The target was a DUF6916 family protein from Paenibacillus barengoltzii, possibly a single domain of it; DUF marks a domain of unknown function. The binder was a nanobody of 125 residues. Both chains were numbered sequentially as shown, so binder numbers do not follow an antibody scheme.

Target sequence: MSKQWGYTTAREWIGDSVLVHPEGEEALSLRLVKVIDKGAAGPYEQFSLLFSGAVDRFLRQGLYRVEHPSVGSALWMLVPVGQDEDGYVYEAAFSISKTAESSKREEKRV

Starting nanobody: QVQLQESGGGLVQPGGSLRLSCAASGLVSSINVMGWFRQAPGKEREFVAMITTRNGITDYADSVKGRFTISRDNGKNTVYLQMDSLKPEDTAVYYCAASSNLQGFYNSEGFWDSWGQGTQVTVSS

Here is the predicted structure of the unmutated complex.
């Protein structure tokens, strides 16, 4: 089954943990701490996810396999952007078009 | 547009091996991920394996991990699925898939924007 997701869906994940699978290393748990609205660009919604965790392990910028226990497995580009009290903070940025399923339900917005 | 053509399916005994091939043509420069799904009779189509074209990240369904290996040719848009230690439950139509998405949930069918027509794999004594 395909899963429809975007800014609104991602906000429901705040507080959830994900497993990041760096190649050749143990999986690393990060927690979704924030979803940042970047607005719309035509048919695209733009937003970022901020993940935090792993005080003793740093992930370099890169494309990672990421596993959400209830949603599924994904490829996400993670960019280290800072630190907080729980560890390093990473950003995954998205620009997502409306899905065919969403378009059918809402008609075209234009 | 991207077109995908599978080959290499067939009948094999339990414990045997097959190698599936999937050749991509058309707008192949847009492909960021290739993979395989399968559909057994009476079941939903399920994720089997994927590989990214840029840096070779792979993943496998738990049911095939350690037995199946996905790979691709350097400089070609052809992906392979080496299937070893085949079991009757591996019997299915195997579909090649490709995606222009760099990011997303790849075990979901919605991630994939091109599909082959499928090749039958039958594992039977």
């Amino acid at each position: 089954m395909s899963k429809q997701w975007g800014y609104t869906t991602a906000r429901e994940w705040i507080g959830d943990s994900v497993l990041v699978h760096p190649e050749g290393e143990e999986a690393l748990s990060l927690r979704l701490v924030k979803v940042i609205d970047k607005g719309a660009a035509g048919p695209y919604e733009q937003f970022s996810l901020l993940f935090s965790g792993a005080v003793d392990r740093f992930l370099r910028q890169g494309l990672y396999r990421v596993e959400h226990p209830s949603v599924g497995s994904a490829l996400w580009m993670l960019v280290p952007v800072g630190q907080d009290e729980d560890g390093y903070v990473y950003e995954a940025a998205f620009s997502i078009s409306k899905t065919a399923e969403s378009s059918k339900r809402e008609e075209k917005r234009v | 547009q991207v077109q995908l053509q599978e080959s290499g399916g067939g009948l094999v005994q339990p414990g045997g091996s097959l190698r599936l091939s999937c050749a991509a043509s058309g707008l192949v420069s847009s492909i960021n991920v290739m993979g395989w799904f399968r559909q057994a009779p009476g079941k939903e189509r399920e994720f089997v394996a994927m590989i990214t074209t840029r840096n070779g990240i792979t993943d496998y369904a738990d049911s095939v991990k350690g037995r199946f290996t996905i790979s691709r040719d350097n400089g070609k848009n052809t992906v392979y699925l080496q299937m070893d230690s085949l079991k009757p439950e591996d019997t299915a139509v195997y579909y090649c898939a490709a995606s222009s998405n760099l990011q997303g949930f790849y075990n979901s069918e919605g991630f994939w924007d091109s599909w082959g027509q499928g090749t039958q794999v039958t594992v039977s004594s």

The site on the target was centered on neighboring strands, with Leu63 to Arg65, Val71 to Met77, and Ala93 and Phe94. The N-terminal stretch around Lys3 and Trp5, a helix residue, Trp13, and a loop residue, Glu23, completed it. Much of this surface was greasy and aromatic, with positive charge at Arg65 and Lys3. In the starting model, the binder's CDR2 covered Leu75 and Leu63 with Met50, Thr52 and Ile57, while its Asp59 formed a salt bridge with the target's Arg65. CDR3 supplied the rest: Gln103, Gly104, Phe105 and Tyr106 ran along the strand from Val71 to Met77.

All structures and effects described here were calculated from modelled interfaces; none was measured at the bench. Each mutant was compared with the parent, meaning the best design up to that point.

## Trial 1: Leu102 to Met, Gly104 to Gln, Phe105 to Gly

This triple mutant, with all its replacements in CDR3, was predicted to destabilize the complex strongly, and the parent was kept. In the parent, binder Phe105 lay against the target's Trp5, Trp13, Val71, Gly72, Ala74 and Trp76, Gly104 shared a backbone-to-backbone hydrogen bond with Leu75, and Leu102 made only slight contact with Leu63 and Leu75. In the mutant, none of the three new residues could be placed reliably. Glycine has no side chain to offer an aromatic surface, which probably contributed, but the three effects could not be separated.

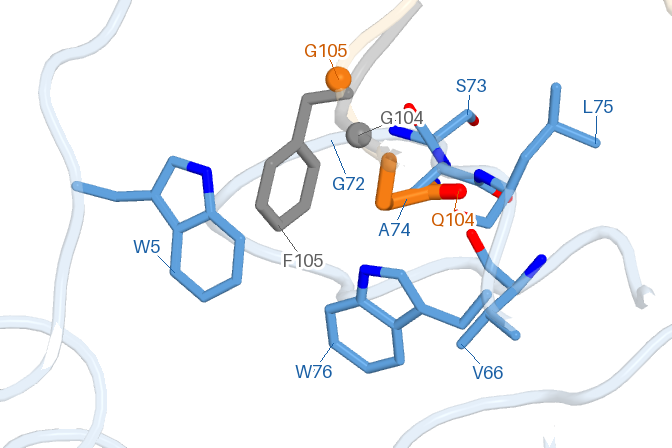
Gly104 to Gln and Phe105 to Gly, laid onto the parent's pose, with the old side chains in gray, the new ones in orange and target residues including Trp5, Leu75 and Trp76 in blue. Here and below, any dashes link polar atoms that lie close in one sampled model; a bond that most other predictions lack is treated as absent in the text.

## Trial 2: Asp59 to Thr, Leu102 to Ile, Ser108 to Arg

Here one CDR2 and two CDR3 replacements were combined, and the modelled interface deteriorated greatly, so the parent stayed. Thr59 still touched and hydrogen-bonded to the target's Arg65, but the salt bridge made by Asp59 was gone. Ile102 kept the slight contacts of Leu102. Arg108, replacing a serine that only grazed Ser2, gained a salt bridge with the target's Glu106 and a side-chain hydrogen bond to the backbone of Val71. Losing the charge pairing at Arg65 may have outweighed these gains, though the mutant did not isolate it.

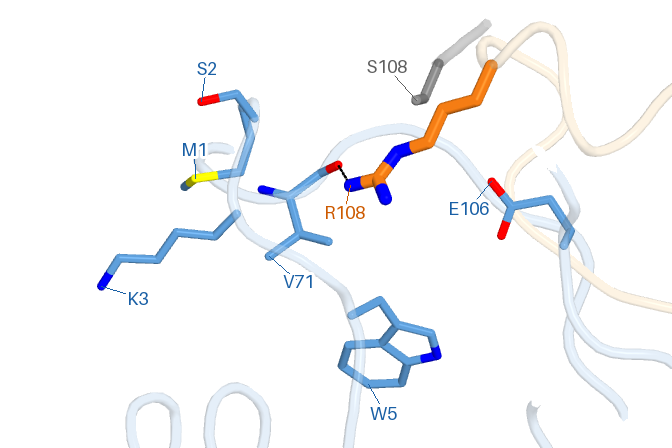
Ser108 to Arg, shown with target residues including Ser2, Val71 and Glu106.

## Trial 3: Gly104 to Arg, Phe105 to Gly

This double mutant was predicted to destabilize the complex by a wide margin; the parent was retained. Gly104 had contributed its backbone hydrogen bond with the target's Leu75, and Phe105 its broad contact with the tryptophans and the strand. Neither Arg104 nor Gly105 had a dependable position in the model. As in the first mutant, the loss of the aromatic ring at 105 is a likely factor, but a long, charged side chain arrived next door at the same time.

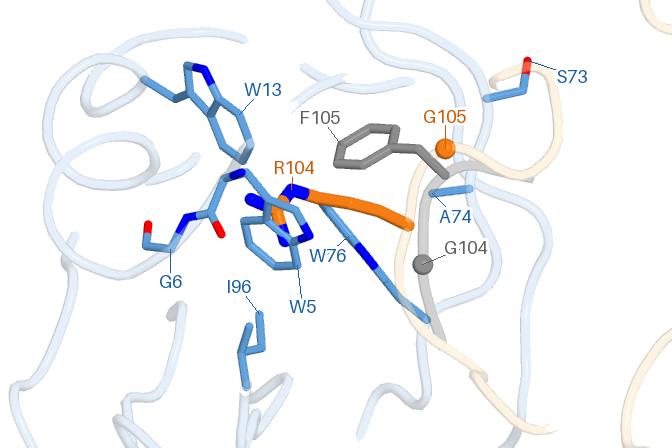
Gly104 to Arg and Phe105 to Gly, laid onto the parent's pose, with target residues including Trp5, Trp13 and Trp76.

## Trial 4: Ser108 to Asp

With this single CDR3 replacement the modelled interface improved, and the mutant became the new parent. Ser108 had made only marginal contact with the target's Ser2, whereas Asp108 rested firmly against it. The negative charge probably also suited the neighborhood of the target's positively charged Lys3. Because nothing else was changed, the predicted gain belongs to this position.

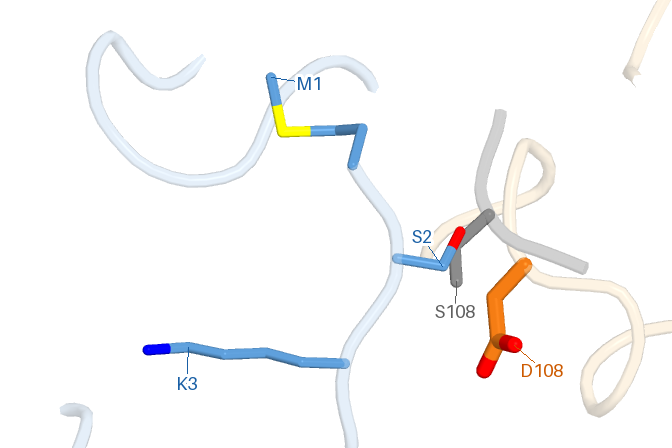
Ser108 to Asp, shown with the target's Met1, Ser2 and Lys3.

## Trial 5: Gly104 to Asp, Phe105 to Leu, Tyr106 to Lys

The modelled interface deteriorated severely in this mutant of three consecutive CDR3 residues, and the Asp108 parent was kept. Before the change, Gly104 bonded through its backbone to the target's Leu75, Phe105 covered Trp5, Trp13, Val71, Ala74 and Trp76, and Tyr106 lay on Arg65, Ser73, Ala74 and Leu75. None of the replacements settled into a trustworthy position. Two aromatic rings were lost together, and Lys106 would have brought positive charge towards Arg65; either could have contributed.

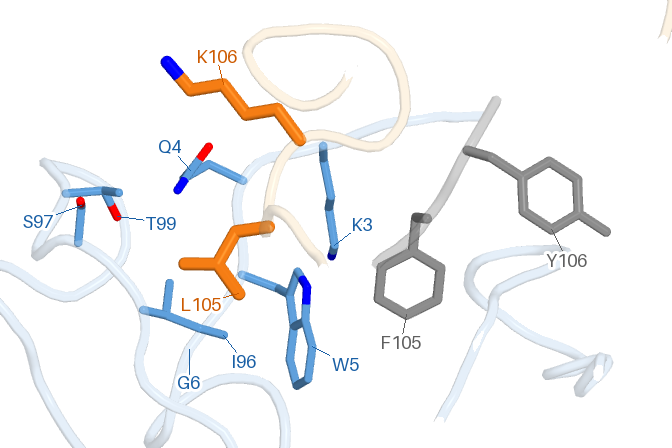
Phe105 to Leu and Tyr106 to Lys, laid onto the parent's pose, with target residues including Lys3, Trp5 and Ile96.

## Trial 6: Phe105 to Trp, Asn107 to Arg

This CDR3 double mutant was predicted to stabilize the complex and became the parent. Trp105 kept every target contact of Phe105, on Trp5, Trp13, Val71, Ala74 and Trp76, and added Gly72 and Ser73. Arg107 lay against Ser73, which Asn107 had only brushed. Both new side chains were larger and reached more of the target, a plausible reason for the gain, but how much each contributed is unknown.

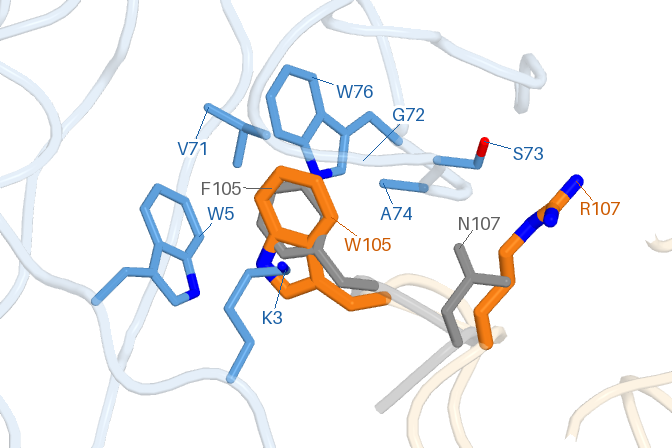
Phe105 to Trp and Asn107 to Arg, shown with target residues including Trp5, Val71, Ser73 and Trp76.

## Trial 7: Leu102 to Ser, Trp105 to Met, Asp108 to Trp

Three CDR3 replacements made together were predicted to destabilize the complex heavily, leaving the parent in place. Met105 touched only the target's Gln4 and Trp5, giving up the wide contact Trp105 had made from Trp5 to Trp76. Trp108 lost the contact of Asp108 with Lys3 and merely skimmed Gln4 and Glu106. Ser102 kept the faint contacts of Leu102, while Gln103, itself unchanged, lost its hydrogen bond to the backbone of Ala93. The loss of aromatic surface at 105 was probably costly, but the blame cannot be divided.

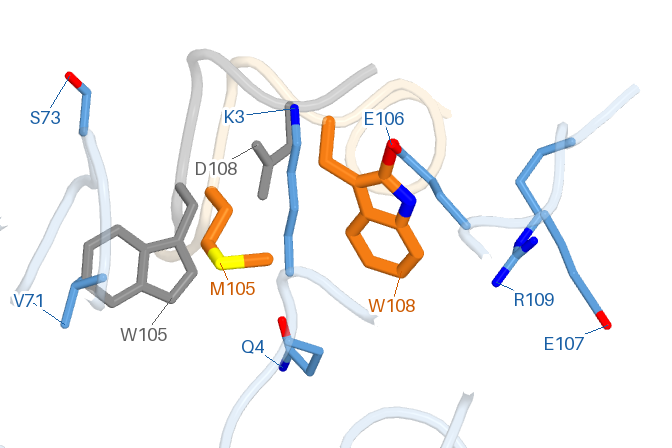
Trp105 to Met and Asp108 to Trp, shown with target residues including Lys3, Gln4, Val71 and Glu106.

## Trial 8: Ile57 to Asp

A single replacement in CDR2 caused a large deterioration of the modelled interface, and the parent stayed. Ile57 had nestled against the target's Leu63 and Leu75, whereas Asp57 had no reliable placement. A charged side chain is a poor match for two leucines, which likely explains the result.

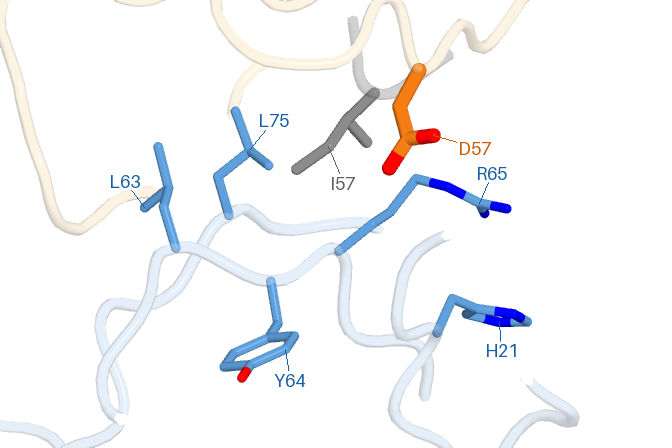
Ile57 to Asp, shown with target residues including Leu63, Arg65 and Leu75.

## Trial 9: Val33 to Leu, Asn55 to Asp, Thr58 to Val

This mutant, with one replacement in CDR1 and two in CDR2, was predicted to destabilize the complex, and the parent was kept. Leu33 still lay on the target's Leu75, as Val33 had. Asp55 kept a glancing contact with Leu63 but lost the one with Glu23, where two negative charges would be expected to repel. At position 58, the hydrogen bond from the binder's backbone to Arg65 disappeared, leaving only a light touch. Which change mattered most remained open.

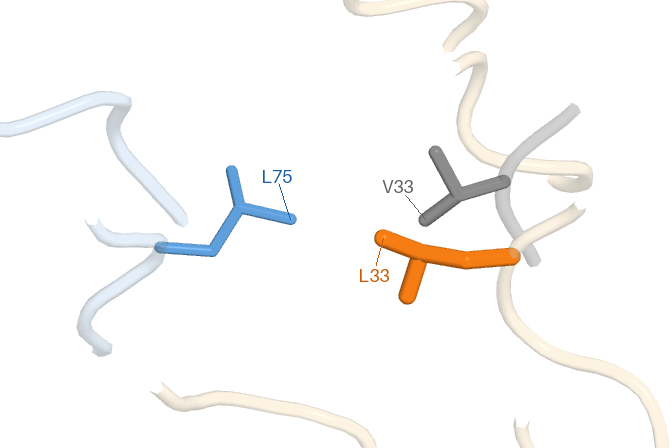
Val33 to Leu, shown with the target's Leu75.

## Trial 10: Val33 to Ile

Tested alone, this CDR1 replacement made the modelled interface much worse, so the parent did not change. Ile33 rested on the target's Leu75 just as Val33 had. The listed contacts therefore do not explain the size of the drop.

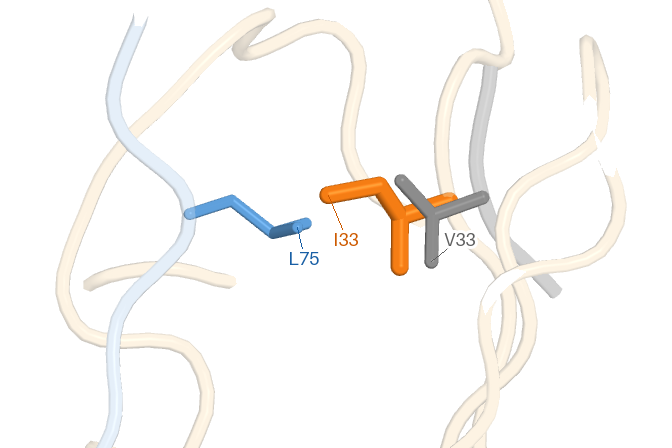
Val33 to Ile, shown with the target's Leu75.

## Trial 11: Tyr106 to Pro

Predicted to destabilize the complex strongly, this CDR3 mutant left the parent standing. Tyr106 had covered the target's Arg65, Ser73, Ala74 and Leu75; Pro106 kept only Leu75. Neighbors shifted as well: Asp59 exchanged its salt bridge with Arg65 for a hydrogen bond to Ser73, and Trp105 gained Phe94 but lost Trp13 and Gly72. Proline's smaller, non-aromatic side chain probably could not fill tyrosine's place.

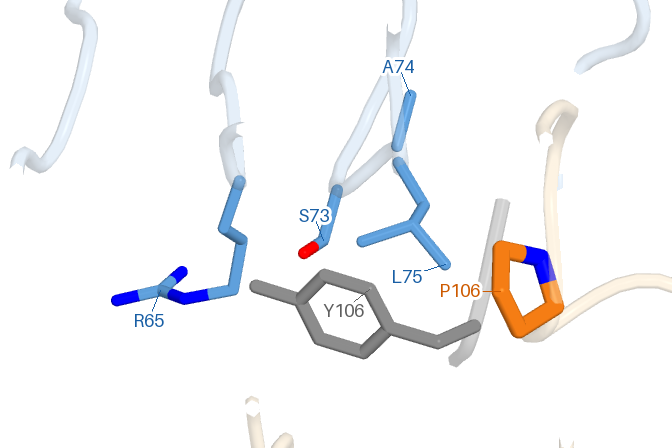
Tyr106 to Pro, shown with the target's Arg65, Ser73, Ala74 and Leu75.

## Trial 12: Gln103 to Ile

The modelled interface deteriorated sharply with this CDR3 replacement, and the parent was retained. The side chain of Gln103 had hydrogen-bonded to the backbone of the target's Met77 and Ala93 while resting on Trp76. Ile103 touched Leu75, Trp76 and Phe94, so it gained greasy contact, but it could not form those hydrogen bonds. Their loss is the likeliest reason for the drop.

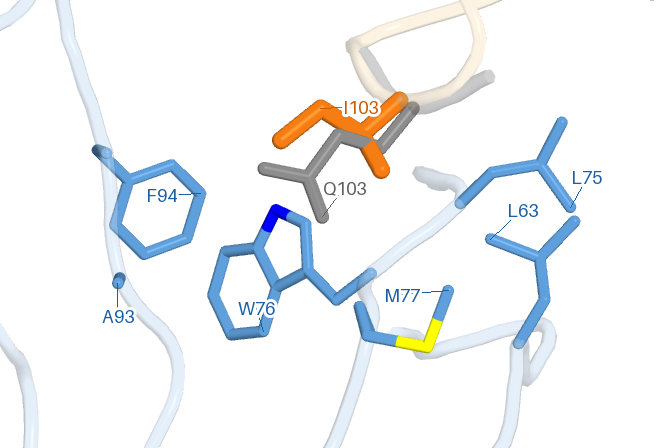
Gln103 to Ile, shown with target residues including Trp76, Met77, Ala93 and Phe94.

## Trial 13: Tyr106 to Phe

Removing only a hydroxyl group, this mutant was nevertheless predicted to destabilize the complex greatly; the parent stayed. Phe106 touched the same four target residues as Tyr106, Arg65, Ser73, Ala74 and Leu75, and also showed a backbone-to-backbone hydrogen bond with Ser73. The contacts offer no explanation for the loss, although the hydroxyl was evidently favored by the prediction.

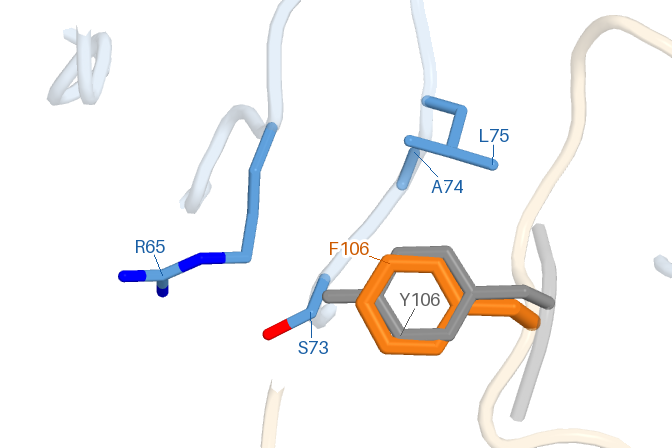
Tyr106 to Phe, shown with the target's Arg65, Ser73, Ala74 and Leu75.

## Trial 14: Tyr106 to Leu

This replacement brought another large deterioration of the modelled interface, and the parent was unchanged. Leu106 stayed on the target's Ser73, Ala74 and Leu75 and showed a backbone-to-backbone hydrogen bond with Ser73, while Asp59 gained a hydrogen bond to Ser73. Contact with Arg65 was lost. Leucine has neither the aromatic ring nor the hydroxyl of tyrosine, and those gains apparently did not compensate.

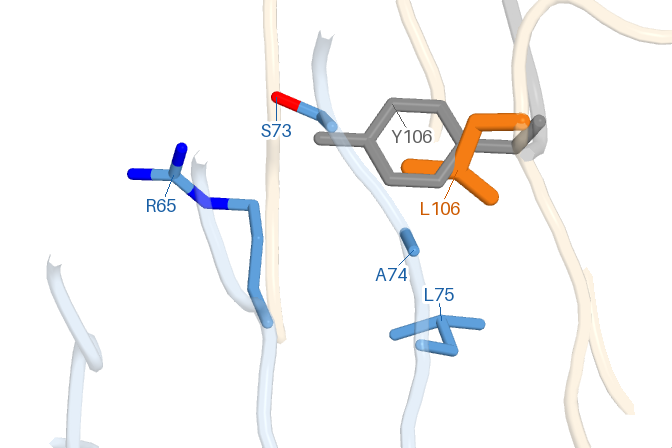
Tyr106 to Leu, shown with the target's Arg65, Ser73, Ala74 and Leu75.

## Trial 15: Met50 to Ile, Leu102 to Phe

The CDR2 and CDR3 replacements in this mutant left the predicted stability of the complex essentially unaltered, and the parent was kept. Ile50 rested on the target's Leu75 as Met50 had. Phe102 gave up faint contacts with Leu63 and Leu75 for firmer contact with Met77. One greasy side chain replaced another at both positions, which fits the neutral result.

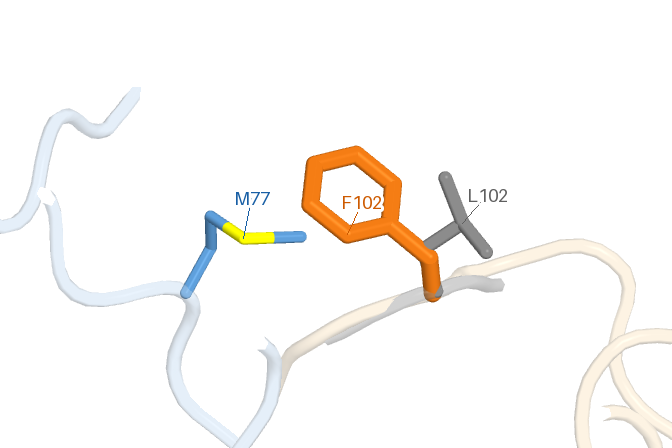
Leu102 to Phe, shown with the target's Met77.

## Trial 16: Arg54 to Lys, Arg107 to Lys, Trp112 to Tyr

With one CDR2 and two CDR3 replacements, the modelled interface improved, and this mutant became the best design. Lys107 kept the contact of Arg107 with the target's Ser73. Positions 54 and 112 had no steady target contact before or after. The unchanged Leu102 now rested firmly on Leu63, but the contacts do not show which replacement was responsible for the gain.

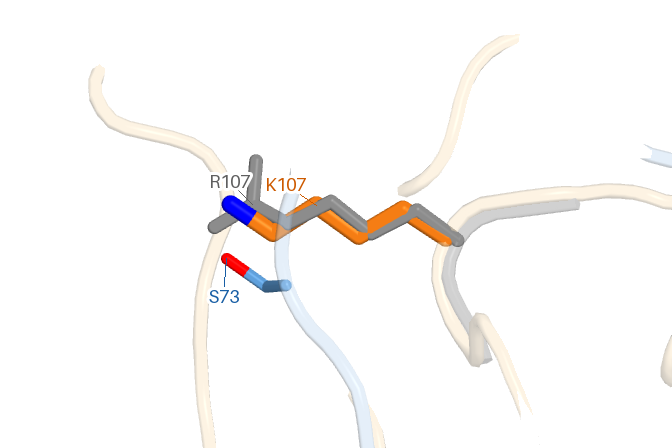
Arg107 to Lys, shown with the target's Ser73.

## The best design

The last mutant was the best of the series, and its complex was predicted to be far more stable than that of the starting design. It carried Lys54, Trp105, Lys107, Asp108 and Tyr112. In its model, Trp105 also reached the target's Lys3, and the side chain of Asp108 hydrogen-bonded to the backbone of Lys3.

Final nanobody: QVQLQESGGGLVQPGGSLRLSCAASGLVSSINVMGWFRQAPGKEREFVAMITTKNGITDYADSVKGRFTISRDNGKNTVYLQMDSLKPEDTAVYYCAASSNLQGWYKDEGFYDSWGQGTQVTVSS

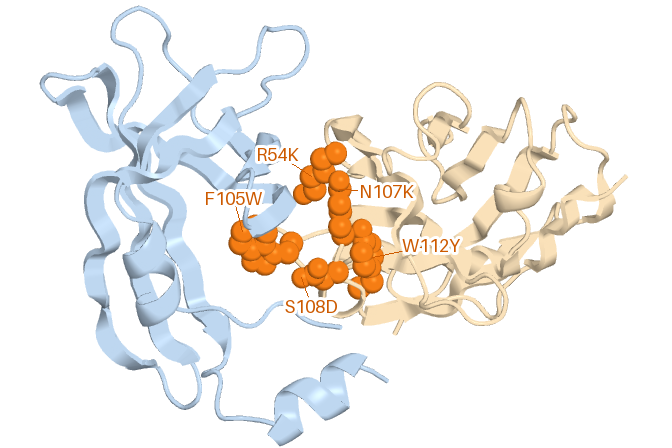
The whole final complex, with the target in pale blue, the binder in pale orange and the side chains that differ from the start as orange spheres.

## What this target wants from a binder

The predictions favored a CDR3 that followed the target's strand from Val71 to Met77. At 105 they favored a large aromatic side chain among Trp5, Trp13 and Trp76; Gly, Leu and Met all appeared in much weaker mutants, though always alongside other changes. Tyrosine was clearly preferred at 106, since Phe, Leu and Pro each failed to match it alone. Gln103 was worth keeping for its side-chain hydrogen bonds to the target's backbone. Gly104 was best left alone, with the caution that it was never changed without 105.

At 108, a small acidic residue near the target's Lys3 was favored, while Arg and Trp appeared only in poor combinations. Lysine or arginine at 107 accompanied gains but was never tested alone.

In CDR2, a greasy residue at 57 suited Leu63 and Leu75, and a charge there was to be avoided. Asp59 paired well with Arg65, although its loss was tested only in company. Position 50 seemed to accept either Met or Ile. In CDR1, Val33 was preferred to the slightly larger Ile, for reasons the contacts did not reveal.